Shaping a nanobody against a bacterial enamine/imine deaminase

The target is a bacterial enamine/imine deaminase, or possibly one domain of it: MKIINTVNAPKAIGPYTQAILVNNTLYVSGQLPVELESGTKLDDVYAATLKCLSYILEIVSAAGMTKTNIVKCNVYLKDLDDFAIMNKAYGEFFSDHKPARVAIEVSKLPKDVVVEIDCIAAI

The starting binder is a nanobody: QVQLQESGGGLVQPGGSLRLSCAASGSGVPDYALGWYRQPPGKQREWVATITPKLRPYYADSVKGRFAISRDNAKNTVYLQMNDLKPEDTAVYYCNAENMLAKSWGQGTQVTVSS

The two are predicted to dock like this:
Amino acid sequence: MKIINTVNAPKAIGPYTQAILVNNTLYVSGQLPVELESGTKLDDVYAATLKCLSYILEIVSAAGMTKTNIVKCNVYLKDLDDFAIMNKAYGEFFSDHKPARVAIEVSKLPKDVVVEIDCIAAI
Amino acid sequence: QVQLQESGGGLVQPGGSLRLSCAASGSGVPDYALGWYRQPPGKQREWVATITPKLRPYYADSVKGRFAISRDNAKNTVYLQMNDLKPEDTAVYYCNAENMLAKSWGQGTQVTVSS
């Protein structure tokens, strides 16, 4: 197994890694919609969704994979009433690619963010 | 399951204003995000604006500051106030309703911005 890290996504600040590659399958930690330098969170669900997915793509690319290798996304929303806006950003990001997906509302997210996304990628 | 009917389209001069309405019917309308898309001549349908069940509005960059979306949940109606209209805003405007399980479209209303 191989630990994947990139400076182009938020650093791991606890007992986890950005991603682990095992048997051609990449497991990517949940990404928060925060700016790299300032740590300022994005409260606009559209922009926040794109930010989470952009960090996922940076980590996936650091493992030598592409957007079309993303096979599953888990989307965690602070408020499921934001589903349509999340879904719009998500669909624009992936274009013709359609990973498997779960989208749910959760009771609380880190930093009280509006969305968190993790993924699985594979060759 | 949700039915949508647009109204308020028409011909307007550049710099003018127009207000679109979309009446929604069917069960559960307050739980839907309501919005507007448009299809300019010879182009693909593009997103314009969406308002969530909790009244949070979102806009495409091309219309920010000029368009305002609102909804009246008592009337199950979504509105698009379009100000400072430009020839580029000429399109068929479609009302849209979406939640996790369903997406519905109206038939469209023509907006033409021309001298």
């Amino acid at each position: 197994m191989k630990i994947i890290n990139t400076v182009n996504a938020p650093k791991a600040i606890g007992p986890y890694t950005q991603a682990i590659l095992v048997n051609n399958t990449l497991y990517v930690s949940g990404q928060l919609p925060v700016e790299l330098e300032s740590g300022t969170k994005l409260d606009d669900v559209y922009a926040a969704t794109l930010k989470c997915l952009s960090y996922i793509l940076e980590i996936v690319s650091a493992a030598g994979m592409t957007k079309t290798n993303i096979v599953k996304c888990n989307v965690y929303l602070k408020d499921l009433d934001d589903f349509a806006i999340m879904n719009k950003a998500y669909g624009e990001f992936f274009s013709d690619h359609k990973p498997a997906r779960v989208a749910i509302e959760v009771s609380k997210l880190p930093k009280d963010v509006v969305v968190e996304i993790d993924c699985i990628a594979a060759i | 399951q949700v039915q949508l009917q647009e109204s308020g389209g028409g011909l307007v001069q550049p710099g003018g204003s127009l207000r679109l309405s979309c009446a929604a019917s069917g069960s559960g309308v307050p739980d839907y995000a309501l919005g507007w898309y448009r299809q300019p001549p010879g182009k693909q349908r593009e997103w314009v604006a969406t308002i969530t069940p909790k009244l949070r509005p979102y806009y495409a960059d091309s219309v920010k500051g000029r368009f305002a979306i609102s909804r009246d949940n008592a009337k199950n109606t979504v509105y698009l106030q379009m100000n400072d209209l430009k020839p580029e805003d000429t399109a068929v405007y479609y009302c849209n309703a979406e939640n996790m399980l369903a997406k519905s479209w109206g038939q469209g209303t023509q907006v033409t911005v021309s001298s």

Residues are numbered sequentially along each chain, not by an antibody scheme. All structures and binding changes here are computed, not measured.

The nanobody sits against a largely helical patch of the target. In its CDR2 loop, K54 forms salt bridges with target D79 and D81, and R56 with target D79 and D82. Nearby, P53 rests against target D81, T50 against target I85, and Y58 against target D44 and I85. In CDR3, E98 touches target A84 and hydrogen-bonds to target N87, while M100 lies among target L80, F83 and A103. Framework residue W47 leans on target K88.

This design is the first template. Each candidate changes the binder's current template and replaces it only if predicted to bind better.

What happens to predicted affinity for the target when P53N+Y58I is introduced into the binder?

Prediction: Affinity falls. N53 touches target D81 as the proline did. I58 keeps target I85 but trades target D44 for Y46, while binder W47 gains contact with target Y46 and binder K54 settles against target D81. These contacts do not explain the loss, and neither change can be blamed alone.

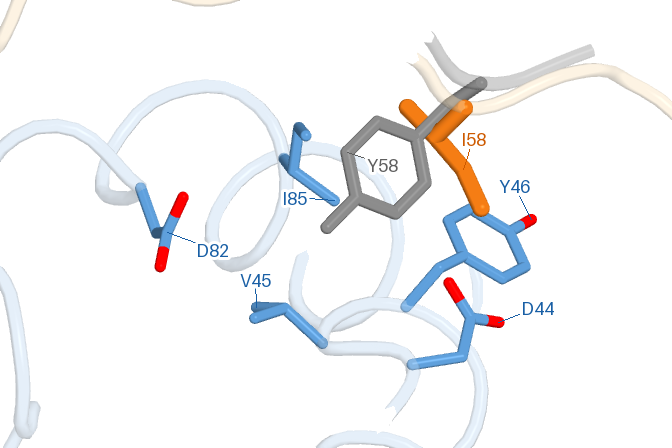
Y58I near target D44, Y46, D82 and I85, with the old side chain gray, the new one orange and target residues blue. These views use one predicted model apiece and draw its polar contacts as dashes; the description keeps to bonds found in a majority of the models.

With Y58R, is modelled binding to the target tightened or loosened?

Prediction: Seemingly neither, so the template stays. Arginine keeps target I85, leaves target D44 and forms a salt bridge with target D82. Around target D81, binder T52 and the K54 backbone gain hydrogen bonds, but the P53 contact and K54 salt bridge disappear. The gains and losses may cancel.

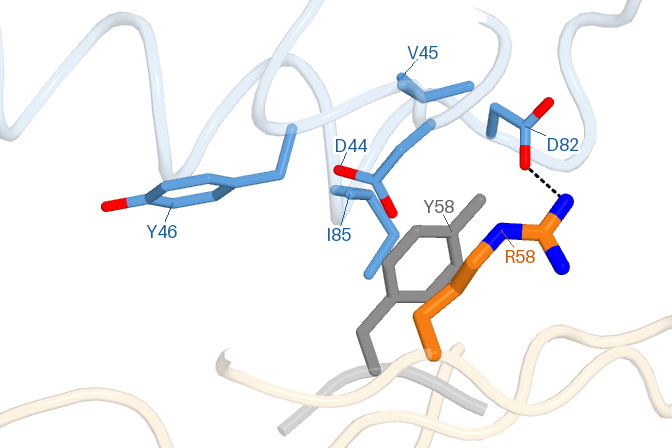
Y58R near target D44, Y46, D82 and I85.

Determine whether predicted binding rises after E98G.

Prediction: No, it falls sharply. Glycine has no side chain to meet target A84 or hydrogen-bond to target N87, and the binder can no longer be placed with confidence. Losing those contacts is a likely cause, perhaps along with added flexibility in CDR3.

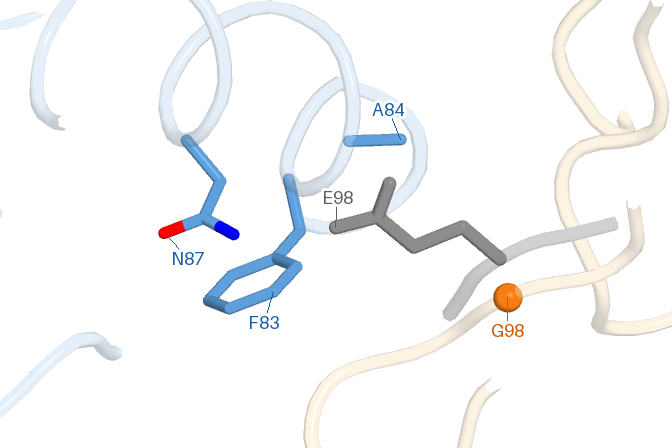
E98G beside target F83, A84 and N87.

What happens to computed affinity when K54R+N99A is introduced?

Prediction: Affinity falls. R54 still lies against target D79 and pairs with its charge, but lacks lysine's salt bridge to target D81. Position 99 in CDR3 only grazes target F83, before and after. The missing bridge is a plausible cause, although a contribution from N99A cannot be excluded.

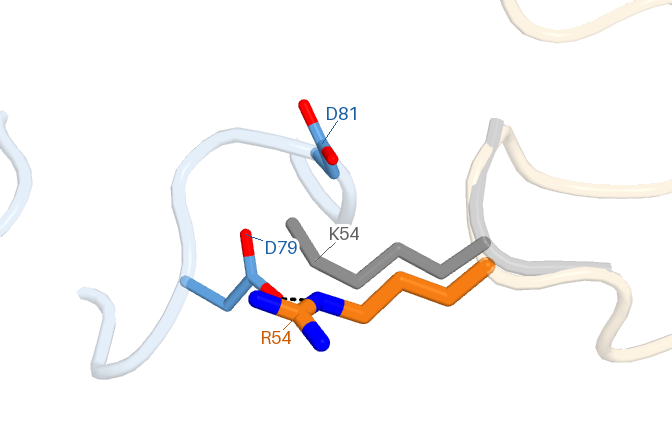
K54R beside target D79 and D81.

With M100L, is predicted binding tightened or loosened?

Prediction: Loosened, by the look of it. Leucine retains target F83 but loses target L80 and A103. Both side chains are hydrophobic, so shape probably matters: the longer, flexible methionine can spread across a nonpolar patch that branched leucine only partly covers.

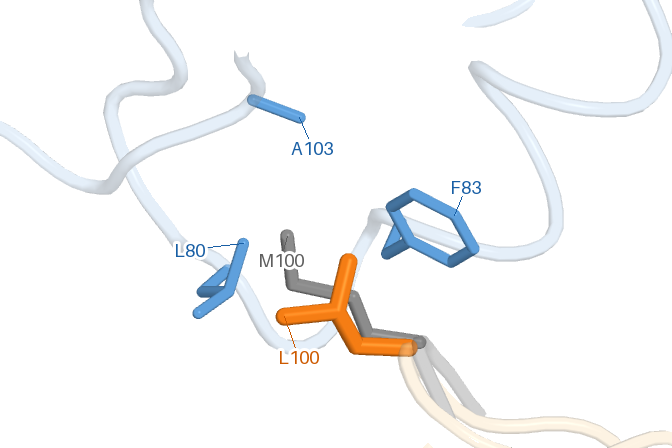
M100L beside target L80, F83 and A103.

Determine whether modelled binding rises after K103I.

Prediction: No, it stays flat, and the change is not kept. Neither lysine nor isoleucine makes lasting contact with the target from this CDR3 position, which probably explains why removing the charge matters so little.

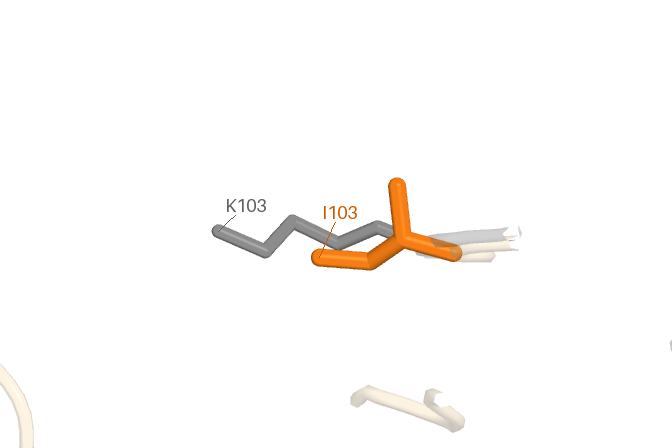
K103I in the binder, with no target residue close enough to be drawn.

What happens to predicted affinity when E98Q is introduced?

Prediction: Affinity falls. Glutamine preserves the contact with target A84 and the hydrogen bond to target N87, so those contacts do not account for the drop. It does remove a negative charge near the positive target K88. Together with the larger loss for glycine, this suggests that both shape and charge contribute.

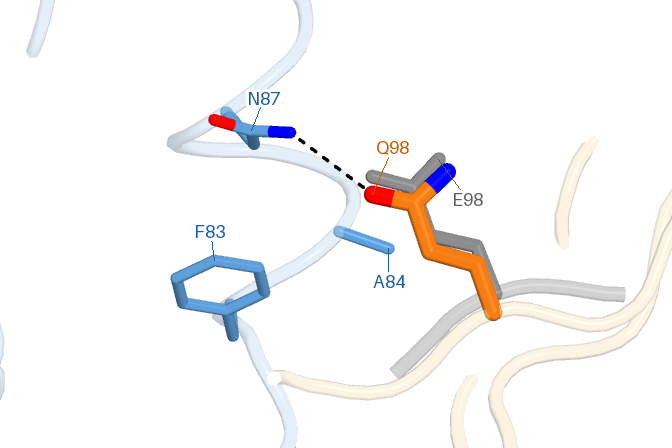
E98Q beside target F83, A84 and N87.

With K54E, is computed binding tightened or loosened?

Prediction: Greatly loosened, by the look of it. No reliable arrangement of the complex emerges. Lysine pairs with target D79 and D81, whereas glutamate would bring a negative charge to these acidic residues, presumably turning attraction into repulsion.

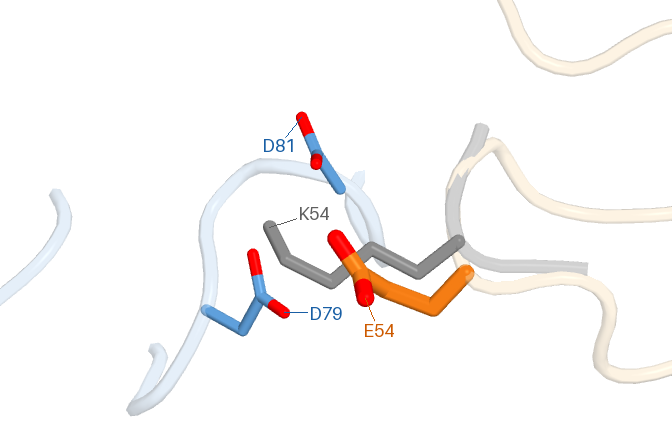
K54E beside target D79 and D81.

Determine whether predicted binding rises after T52I+P53Y.

Prediction: No, it falls. In the template's CDR2, T52 only brushes target D81, D82 and I85. Isoleucine presses against target D81, but Y53 loses the proline's hold on that residue. New contacts from binder W47 to target Y46 and, by hydrogen bond, from binder Y58 to target D82 do not compensate. The loop may accommodate extra bulk poorly, though the changes cannot be judged separately.

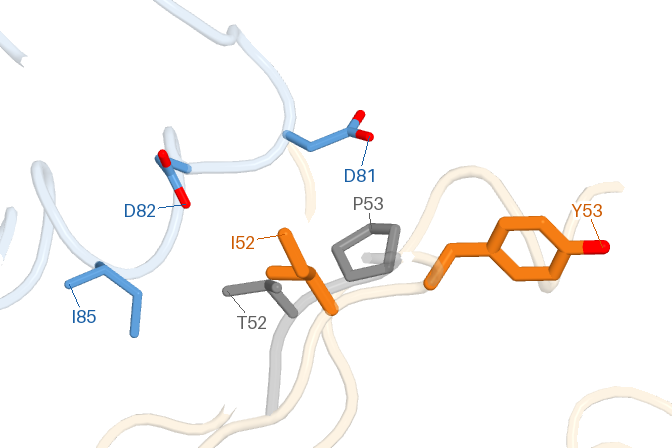
T52I+P53Y beside target D81, D82 and I85.

What happens to modelled affinity when P30G+P53A is introduced?

Prediction: Affinity rises, and this candidate becomes the template. Alanine has the backbone NH that proline lacks, and A53 makes a backbone hydrogen bond to target D81. Binder T52 and the K54 backbone also hydrogen-bond to that aspartate, while K54 now rests against it without a salt bridge. This cradle around target D81 is the likeliest explanation. Position 30 in CDR1 has no lasting target contact either way, but P30G could help indirectly.

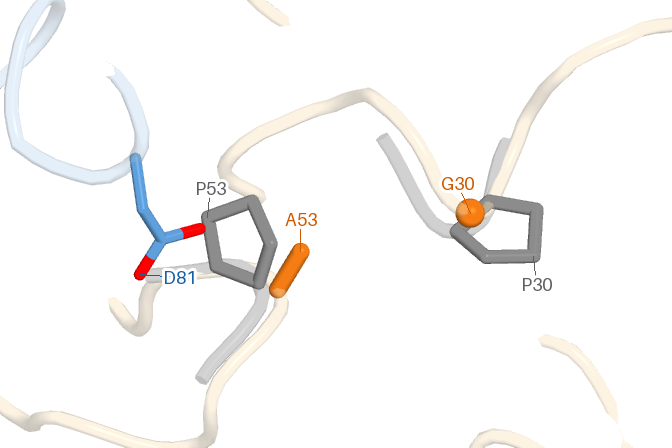
P30G+P53A, with target D81 drawn.

With Y58K+E98L, is predicted binding tightened or loosened?

Prediction: Much loosened, by the look of it. The binder's placement becomes uncertain. In the current template, Y58 touches target I85, and E98 has a salt bridge to target K88 besides its contacts with target A84 and N87. Leucine can supply neither the charge nor the hydrogen bond. Earlier losses at position 98 make E98L the main suspect, without clearing Y58K.

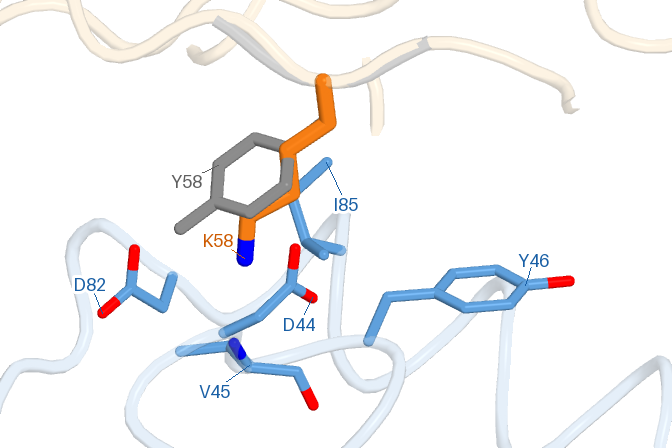
Y58K laid onto the template's pose, near target D44, Y46, D82 and I85.

Determine whether computed binding rises after P57I.

Prediction: No, it stays flat, so the template keeps its proline. Neither residue holds a contact with the target from this CDR2 position. A hydrogen bond between framework Y37 and target K88 is lost, at no evident net cost.

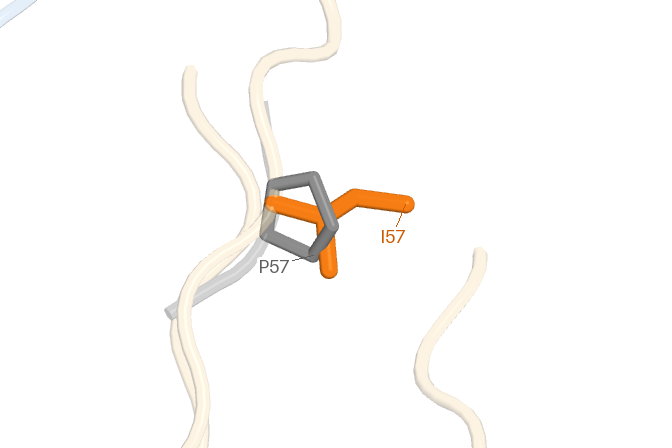
P57I in the binder, with no target residue close enough to be drawn.

What happens to predicted affinity when K54F is introduced?

Prediction: Affinity falls. Phenylalanine still touches target D81 and keeps the backbone hydrogen bond to it, but all contact with target D79 goes, including the salt bridge. A neutral residue costs less here than acidic glutamate does in the starting design, which fits a preference for positive charge.

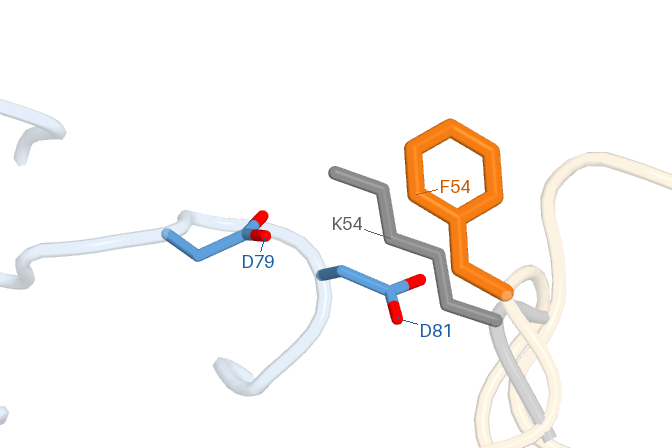
K54F beside target D79 and D81.

With Y58A, is modelled binding tightened or loosened?

Prediction: Tightened, by the look of it, and Y58A joins the template. Alanine maintains the contact with target I85, and binder T52 now meets that isoleucine too. Removing the ring may let CDR2 settle more closely on the helix. This would fit the lack of gain from the larger isoleucine, arginine and lysine, although only arginine is tested alone.

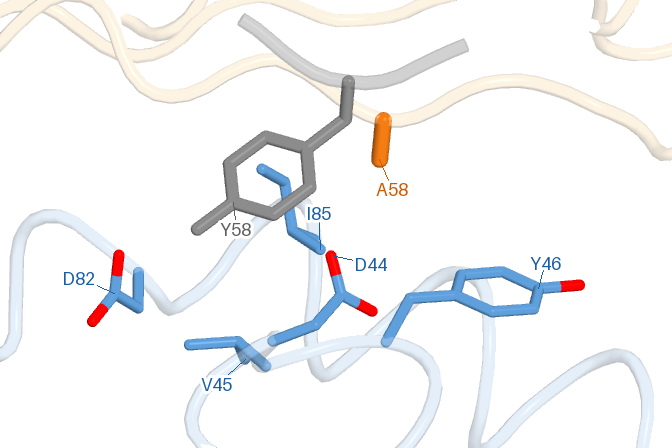
Y58A near target D44, Y46, D82 and I85.

Determine whether predicted binding rises after T52M.

Prediction: No, it falls steeply. Methionine touches target D81 and I85 as threonine does, and reaches target D82 as well, but the hydrogen bond to target D81 is gone. Placing a long nonpolar chain against carboxylates is probably a poor exchange for a small residue with a well-placed hydroxyl.

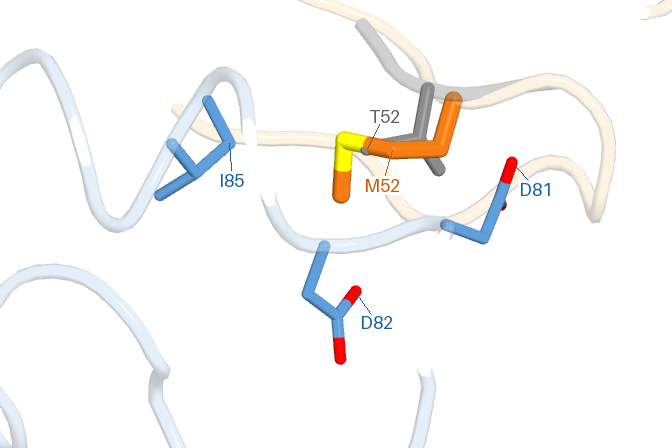
T52M beside target D81, D82 and I85.

What happens to computed affinity when T52Y is introduced?

Prediction: Affinity falls sharply. The complex has no dependable modelled arrangement. Tyrosine has a hydroxyl, but at the far end of a large ring, where it probably cannot replace threonine's bond to target D81. Along with the isoleucine and methionine candidates, this points to limited room beside target D81 and I85.

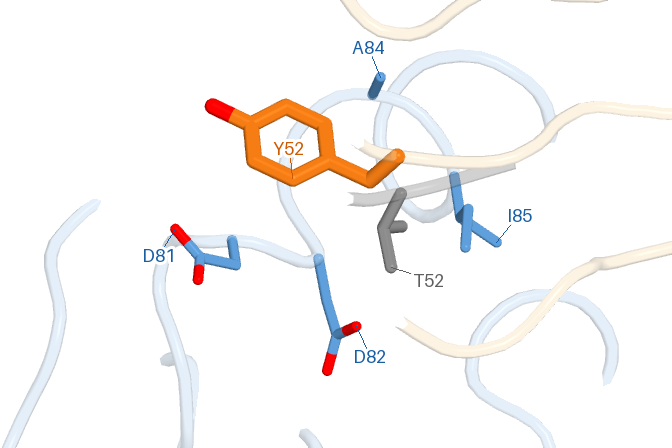
T52Y beside target D81, D82, A84 and I85.

With P57I in the current template, is predicted binding tightened or loosened?

Prediction: Tightened, by the look of it, and the change is carried forward. Proline grazes target I85, and isoleucine only skims target D44 and I85, but neighbouring binder R56 now lies against target D82. The benefit may therefore be indirect, through a backbone freed of proline's constraint. The same change is neutral while Y58 is present, so its value appears to depend on Y58A.

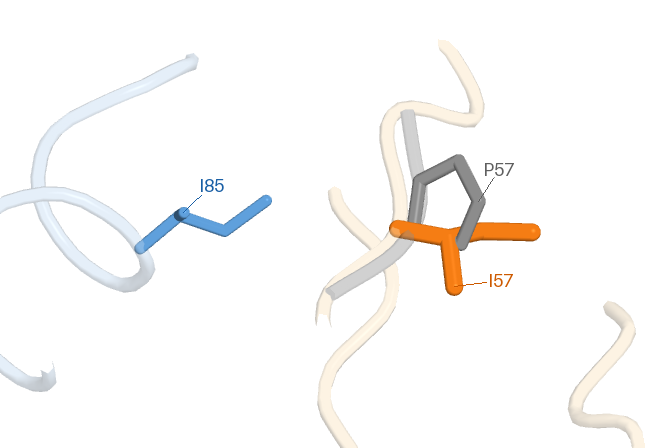
P57I near target I85.

Determine whether modelled binding rises after K54R+R56K.

Prediction: No, it falls. R54 keeps the salt bridge to target D79 and the contacts with target D81, but no longer fits snugly against D79. K56 bridges to target D79 and D82, losing arginine's bridge to target D81. Net charge is unchanged, so side-chain geometry probably matters, though the loss cannot be assigned to either position.

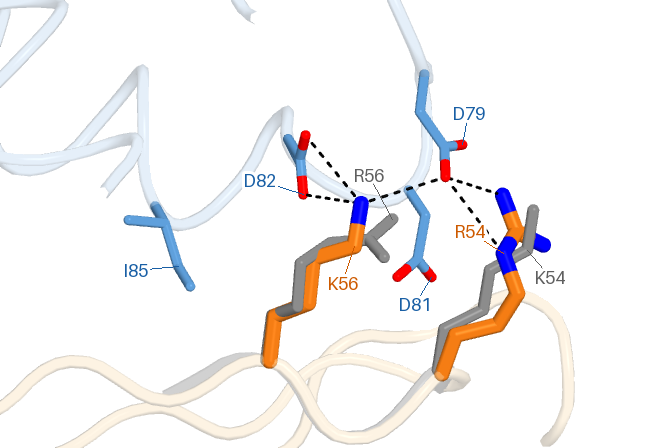
K54R+R56K beside target D79, D81, D82 and I85.

The best design overall carries P30G+P53A+P57I+Y58A. It has a confidently modelled interface and is predicted to bind far better than the starting design.

Its sequence is: QVQLQESGGGLVQPGGSLRLSCAASGSGVGDYALGWYRQPPGKQREWVATITAKLRIAYADSVKGRFAISRDNAKNTVYLQMNDLKPEDTAVYYCNAENMLAKSWGQGTQVTVSS

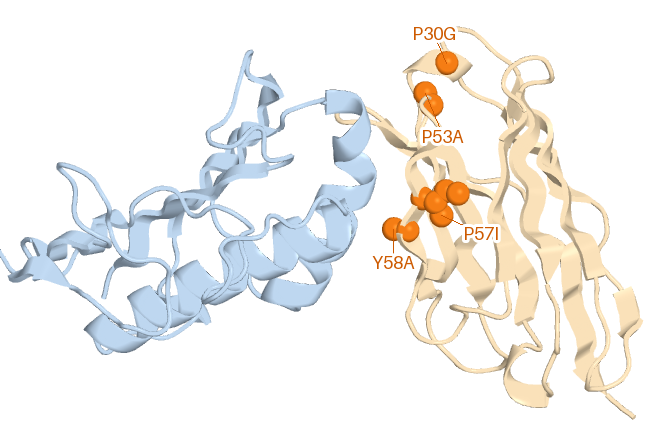
The whole final complex, with the target pale blue, the binder pale orange and side chains that differ from the start as orange spheres.

For this target, the predictions favor a CDR2 that meets the acidic target residues D79, D81 and D82 with positive charge and hydrogen bonds. That means lysine at binder position 54, arginine at 56, a small hydroxyl-bearing threonine at 52, and a backbone at 53 and 54 able to bond to target D81. They also favor a small alanine at 58, against target Y46 and I85, and with it isoleucine at 57.

In CDR3, the predictions favor glutamate at 98, touching target A84 and pairing with target K88, and a flexible hydrophobic methionine at 100 across target L80, F83 and A103. Binder Y37 and W47 at target K88 and binder T50 at target I85 complete the interface, though no alternatives are tested there.

The predictions argue against bulk at binder position 52, acidic or aromatic residues at 54, loss of the negative charge at 98, and leucine at 100. Even swaps that preserve charge, such as K54R+R56K, can lower expected affinity.